# Recognition of a GntR family regulator by a nanobody

A glutamine on a helix of the target, a bacterial GntR family transcriptional regulator, sits among framework and loop side chains of the starting nanobody, its amide able both to donate and to accept hydrogen bonds. All structures and binding effects described here are computed, not measured, and may be mistaken.

Target sequence: MLLNISHVDGVPIYFQIAREIKHSIAVGSLRPGEQLPSVREIAAQITVNPNTVAKAYRELEAEGIVETRRGTGTFVSEQRVAISREERAQMVGKLIDRALDEANHLRMDKSELKRLFLERIRAFKRESEENREAGK

Starting nanobody: QVQLQESGGGLVQPGGSLRLSCAASGTRPIFFLMGWYRQAPGKERELVASIFLTGLTKYAESVEGRFTISRDNVKNTLYLQMNSLKPEDTAMYYCRDTLSGSWGQGTQVTVSS

Numbering runs sequentially along each chain, without an antibody scheme. The glutamine is target Q45. Each variant is compared with the parent sequence, meaning the best design so far, and all mutations are in the binder.

## R28F/S50D/T54I

R28 in CDR1 forms a salt bridge with target E34 and a hydrogen bond to the target S29 backbone. In CDR2, S50 bonds to the target Q45 backbone and T54 to target E20. The predicted interaction loses much of its strength against the parent sequence, which is retained.

The variant has no reliable bound structure. Greasy side chains replace polar ones and a charge enters a packed position, but their effects cannot be separated.

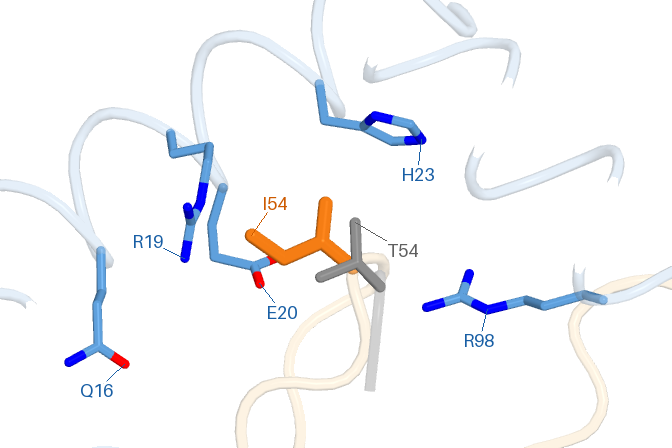
T54I, overlaid on the parent pose, with the old side chain gray, the new one orange, and target residues including E20 and H23 blue. Dashes in these pictures mark polar contacts in a single prediction; the text goes by what most predictions agree on, which may be fewer bonds.

## T54R

Besides bonding to target E20, T54 rests against target H23. For binding to the target, T54R is predicted to be very harmful, and it is dropped.

No dependable pose emerges. Arginine could in principle pair with the glutamate, but its length probably suits this close approach poorly.

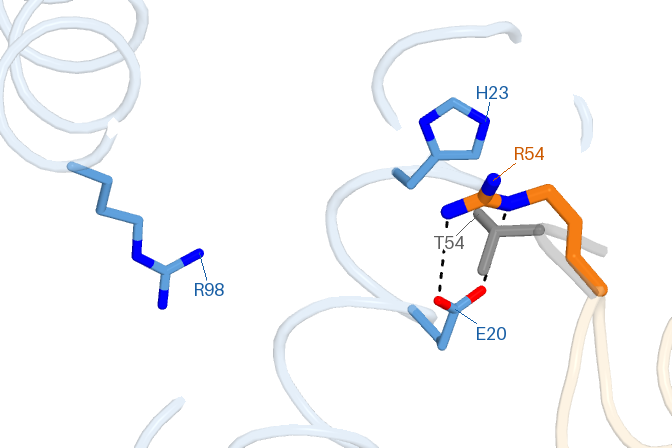
T54R beside target E20, H23 and R98.

## F32I

F32 in CDR1 occupies a largely hydrophobic pocket lined by target I21, S24, L30, P37 and I42. Owing to F32I, the modelled complex weakens, so phenylalanine stays.

The new contacts are uncertain. Isoleucine keeps the hydrophobic character, but its shorter, branched shape probably fills the pocket less well than a flat ring.

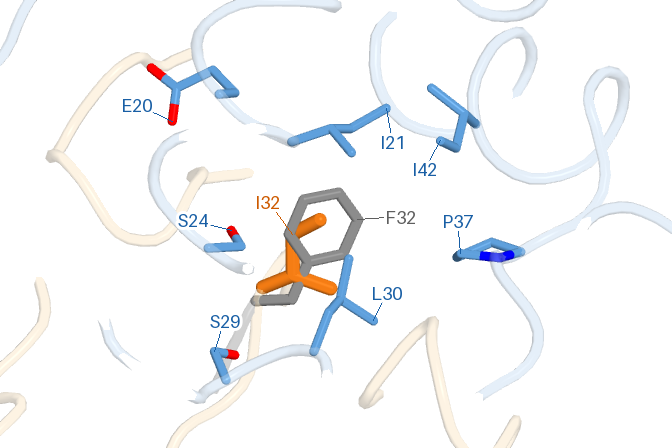
F32I among target I21, S24, L30, P37 and I42.

## F31Y

Neighbouring F31 in CDR1 only grazes target S29. The F31Y variant outperforms the parent sequence in predicted binding, and the mutation is carried forward.

Y31 likewise just brushes that serine. A hydroxyl generally makes an exposed ring more compatible with water, but the contacts do not explain the gain.

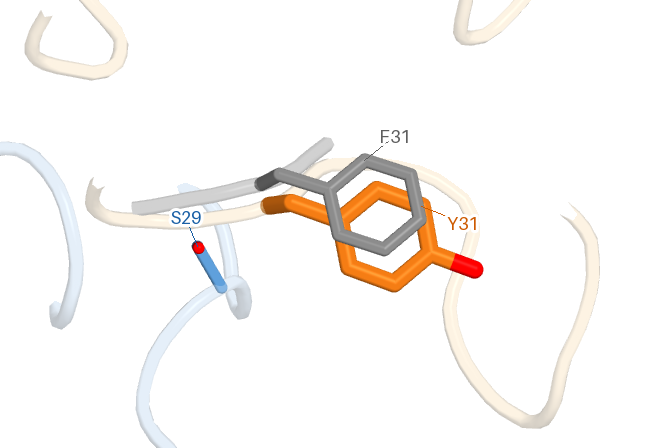
F31Y near target S29.

## P29V/L33Y/S50M

In CDR1, P29 skims target R31, while L33 lies against target Q45 and I46. S50 also meets target Q45. The binder bearing these mutations is expected to stick far less well than the parent sequence, and is set aside.

Its placement is unresolved. Larger side chains at 33 and 50 may crowd the glutamine, and losing proline may loosen the loop.

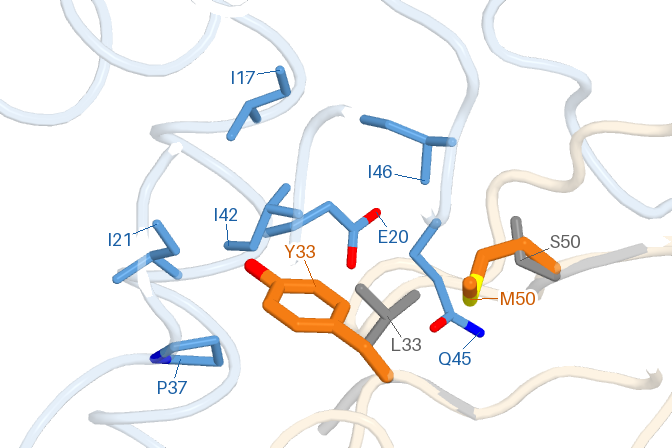
L33Y and S50M, overlaid on the parent pose, near target I42, Q45 and I46.

## F32Y

This mutation adds a hydroxyl to the ring lodged between target I21, L30, P37 and I42. The computed interaction loses considerable strength against the parent sequence, and F32 is kept.

No bound arrangement is convincing. Burying a hydroxyl among hydrocarbon groups costs both space and hydration. Together with F32I, this suggests a pocket that selects for shape and low polarity.

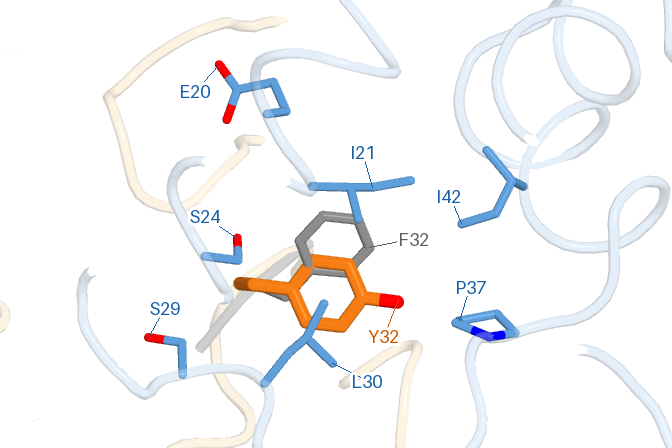
F32Y among target I21, S24, L30, P37 and I42.

## F52I

F52 in CDR2 nestles against target I5, E20 and I46. For binding, F52I is predicted to be severely detrimental, leaving the parent sequence unchanged.

Contacts cannot be assigned with confidence. Isoleucine probably lacks the reach and breadth to span these residues, which come from separate stretches of the target chain.

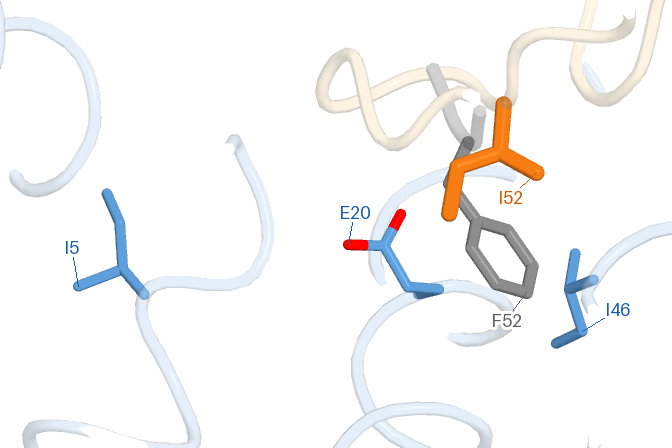
F52I beside target I5, E20 and I46.

## T27E/G35L/R96Y

The backbone of T27 in CDR1 bonds to target R31, and G35 lies just within reach of target Q45. R96 in CDR3 bonds to that glutamine and pairs with target E41. With these mutations, the modelled complex weakens greatly, and none is kept.

The variant finds no trustworthy pose. Tyrosine cannot form the salt bridge and leucine may intrude on the glutamine, though neither effect is isolated.

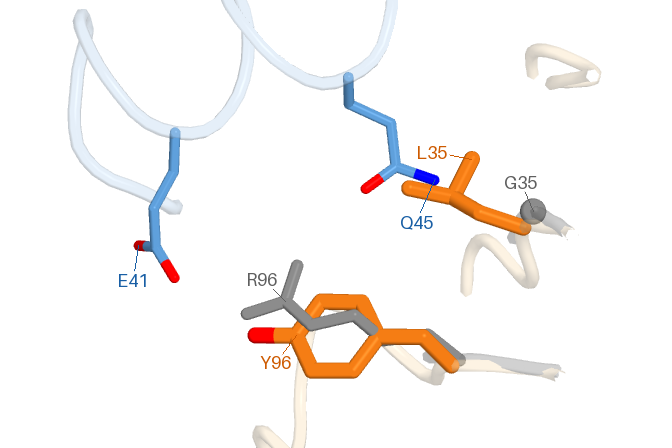
R96Y and G35L, overlaid on the parent pose, beside target E41 and Q45.

## F52Y

Here the ring contacting target I5, E20 and I46 acquires a hydroxyl. The variant's predicted binding falls far below that of the parent sequence, so F52 remains.

The bound geometry is uncertain. Since isoleucine also fares poorly, hydrophobicity or aromaticity alone seems insufficient, and the ring tip may have no room for a polar group.

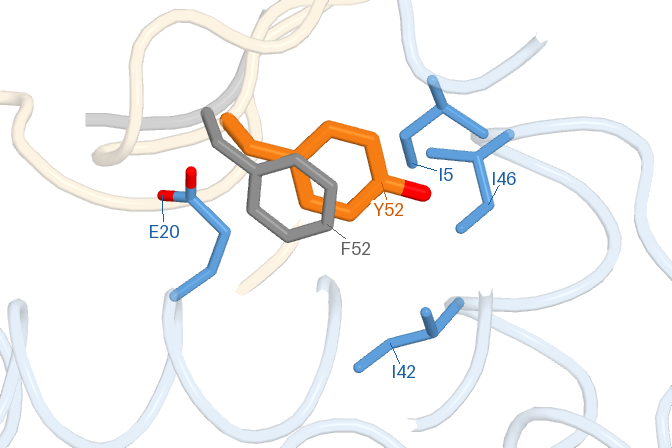
F52Y, overlaid on the parent pose, among target I5, E20, I42 and I46.

## G55R

G55 in CDR2 makes glancing contact with target L2, L3 and R98. The binder bearing G55R is predicted to hold the target much more weakly than the parent sequence does, and glycine stays.

No clear pose results. Arginine could crowd the target's N-terminal segment, repel target R98, or strain a turn that relies on glycine's flexibility.

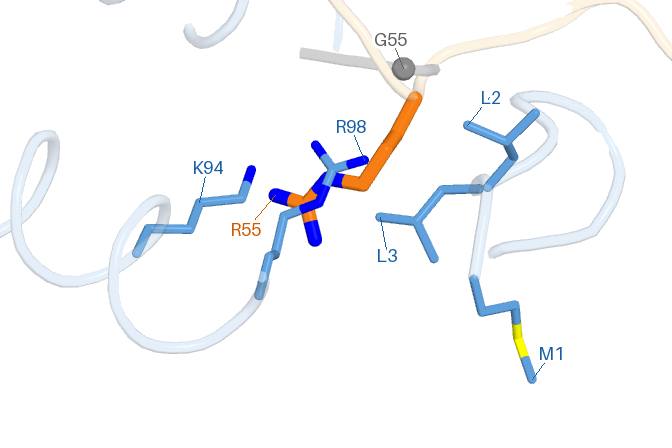
G55R, overlaid on the parent pose, near target L2, L3, K94 and R98.

## R96E

This mutation reverses the charge of the CDR3 residue that engages target E41 and Q45. The predicted interaction loses a great deal of strength against the parent sequence, which keeps R96.

Although the new contacts are unknown, electrostatics offers a likely reason: a carboxylate near target E41 would turn attraction into repulsion.

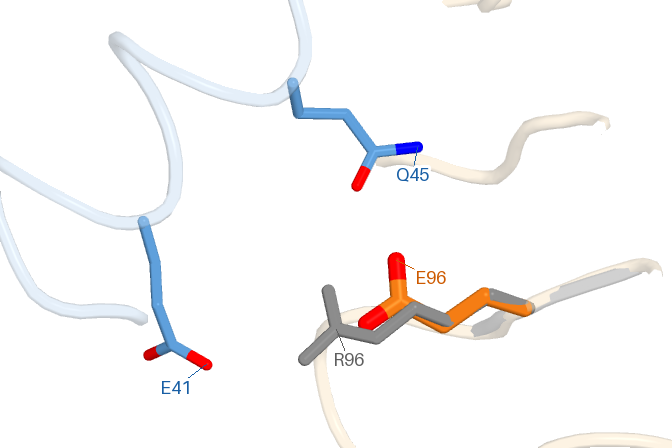
R96E, overlaid on the parent pose, beside target E41 and Q45.

## R28E/I51S/T57Y

R28 pairs with target E34 but also lies near the like-charged target R31. In CDR2, I51 and T57 lean on target L2, and the T57 backbone bonds to target L3 and I5. For binding, the combination is computed to be very harmful and is discarded.

There is no secure pose to inspect. Any attraction to target R31 may be outweighed by repulsion from target E34 or by disturbed packing around target L2.

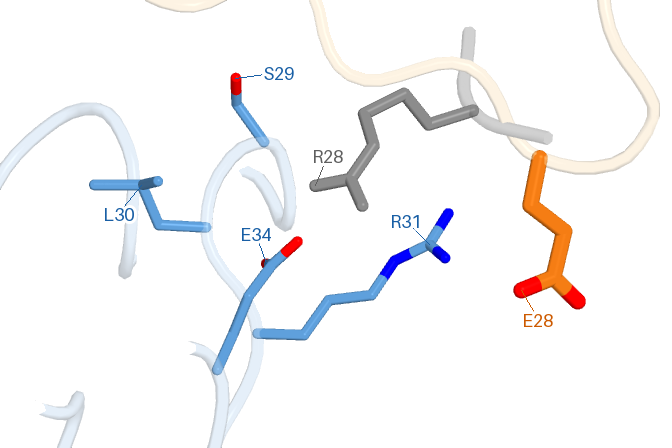
R28E, overlaid on the parent pose, near target S29, R31 and E34.

## L53R

L53 in CDR2 makes hydrophobic contact with target V27. Owing to L53R, the predicted complex weakens sharply, and the parent sequence stands.

The variant cannot be placed reliably. A long cation may be hard to accommodate beside target H23, S24 and V27, none of which offers a negative charge.

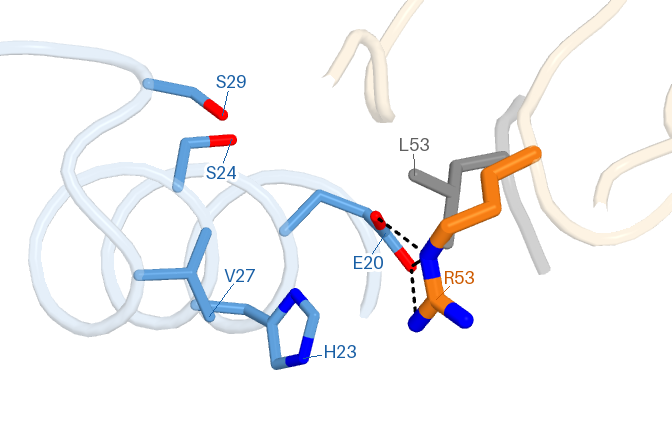
L53R near target E20, H23, S24, V27 and S29.

## S50H/G55I/T57L

Within CDR2, S50 bonds to the target Q45 backbone, while G55 and T57 run alongside target L2 and L3. This variant underperforms the parent sequence by a wide margin in modelled binding and goes no further.

Its contacts are undetermined. Every mutation adds bulk where the chains approach closely, so crowding is plausible, but no single position can be blamed.

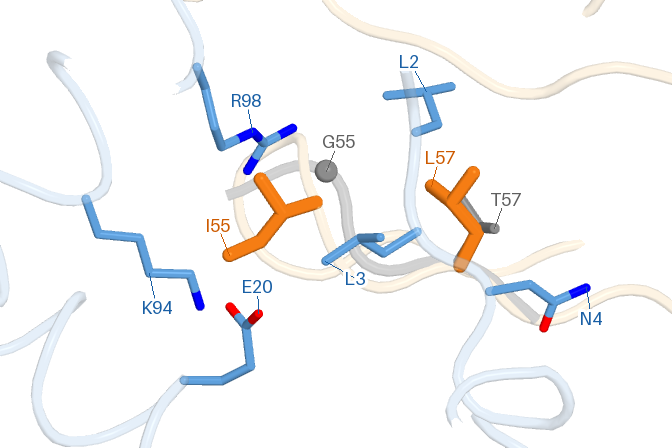
T57L and G55I, overlaid on the parent pose, near target L2, L3, N4 and R98.

## L53T

The leucine resting on target V27 now becomes a smaller, polar residue. The binder bearing L53T is predicted to stick better than the parent sequence, and the mutation is carried forward with F31Y.

T53 forms hydrogen bonds to target S24 and S29. Elsewhere, binder S50 gains a bond to target Q45 and binder K58 to target T47, while the binder F32 backbone loses its bond to target S29. Given the result with arginine, the benefit probably comes from a compact hydroxyl that fits between the serines.

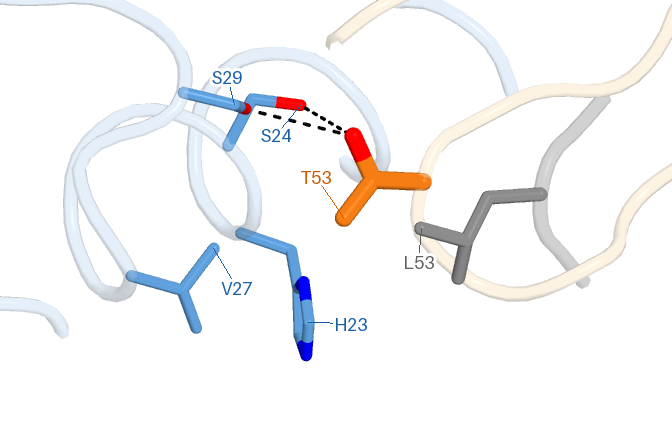
L53T beside target H23, S24, V27 and S29.

## Y59H

Y59, at the end of CDR2, has only marginal contact with target N4. The predicted interaction keeps about the strength of the parent sequence, and the mutation is not adopted here.

H59 makes no persistent target contact, and the bond from binder K58 to target T47 disappears. Neither that bond nor the tyrosine seems to contribute much.

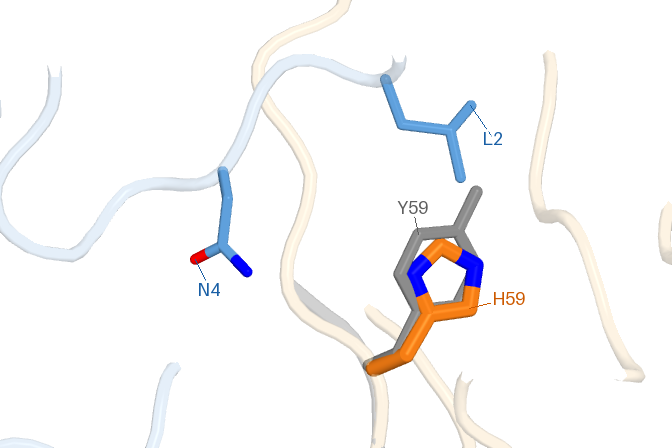
Y59H near target L2 and N4.

## T54S/T57A/Y59H

T54 bonds to target E20 and presses against it and target H23. T57 touches target L2 and bonds to the backbone of target L3 and I5, while Y59 grazes target N4. For binding, the combination is predicted to be beneficial, and all three mutations are kept.

S54 preserves the bond to target E20 and the contact with target H23, and its backbone now bonds to target R98. A57 gives up threonine's side-chain contacts but retains the backbone pairing, and H59 remains peripheral. Binder I30 gains packing against target S29, while binder K58 loses its bond to target T47. Because Y59H alone is neutral, the smaller residues at 54, 57 or both may let the loop settle more comfortably, though their shares are unknown.

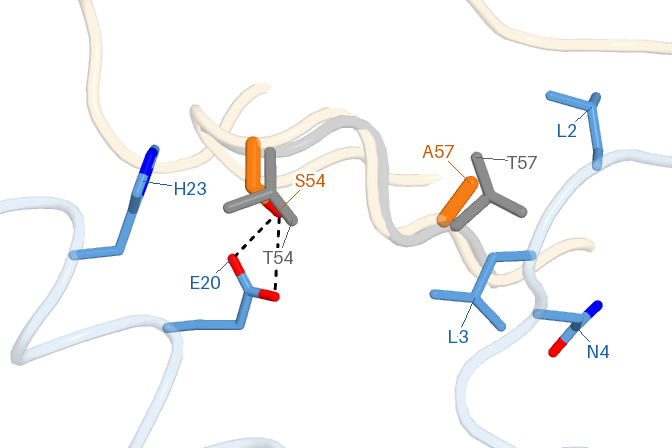
T57A and T54S near target L2, L3, N4, E20 and H23.

## F31Y/L53T/T54S/T57A/Y59H

This last variant is the best overall, with a confidently modelled interface and far better predicted binding than the starting nanobody.

Final sequence: QVQLQESGGGLVQPGGSLRLSCAASGTRPIYFLMGWYRQAPGKERELVASIFTSGLAKHAESVEGRFTISRDNVKNTLYLQMNSLKPEDTAMYYCRDTLSGSWGQGTQVTVSS

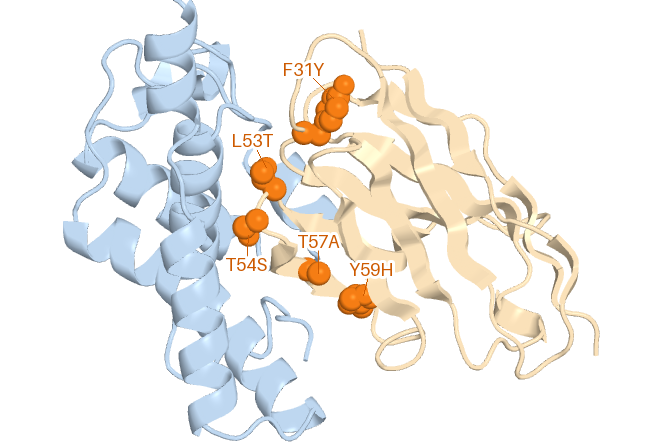
The whole final complex, with the target pale blue, the binder pale orange, and side chains that differ from the start as orange spheres.

## What the target asks of a binder

The predictions favor phenylalanine at binder positions 32 and 52, the first in the pocket around target I21, L30, P37 and I42, the second against target E20 and I46. Neither isoleucine nor tyrosine substitutes. Tyrosine is preferred at peripheral position 31, for reasons the contacts leave open.

Target Q45 is held by hydrogen bonds from binder Y37, S50, R96 and T98, with binder L33 and L47 packed around it. Arginine is favored over glutamate at 96, although its salt bridge to target E41 is absent from the final model. Binder R28 keeps its pairing with target E34. Evidence for retaining R28 and S50 comes only from combined mutations.

In CDR2, the predictions favor small residues: threonine at 53 for the target's serines, a short hydroxyl side chain at 54 for target E20, and glycine at 55. Alanine suffices at 57, where the backbone pairs with target L3 and I5. The changes to avoid are arginine at 53, 54 or 55, a negative charge at 96 and, more tentatively, added bulk around target Q45 or along the paired backbone.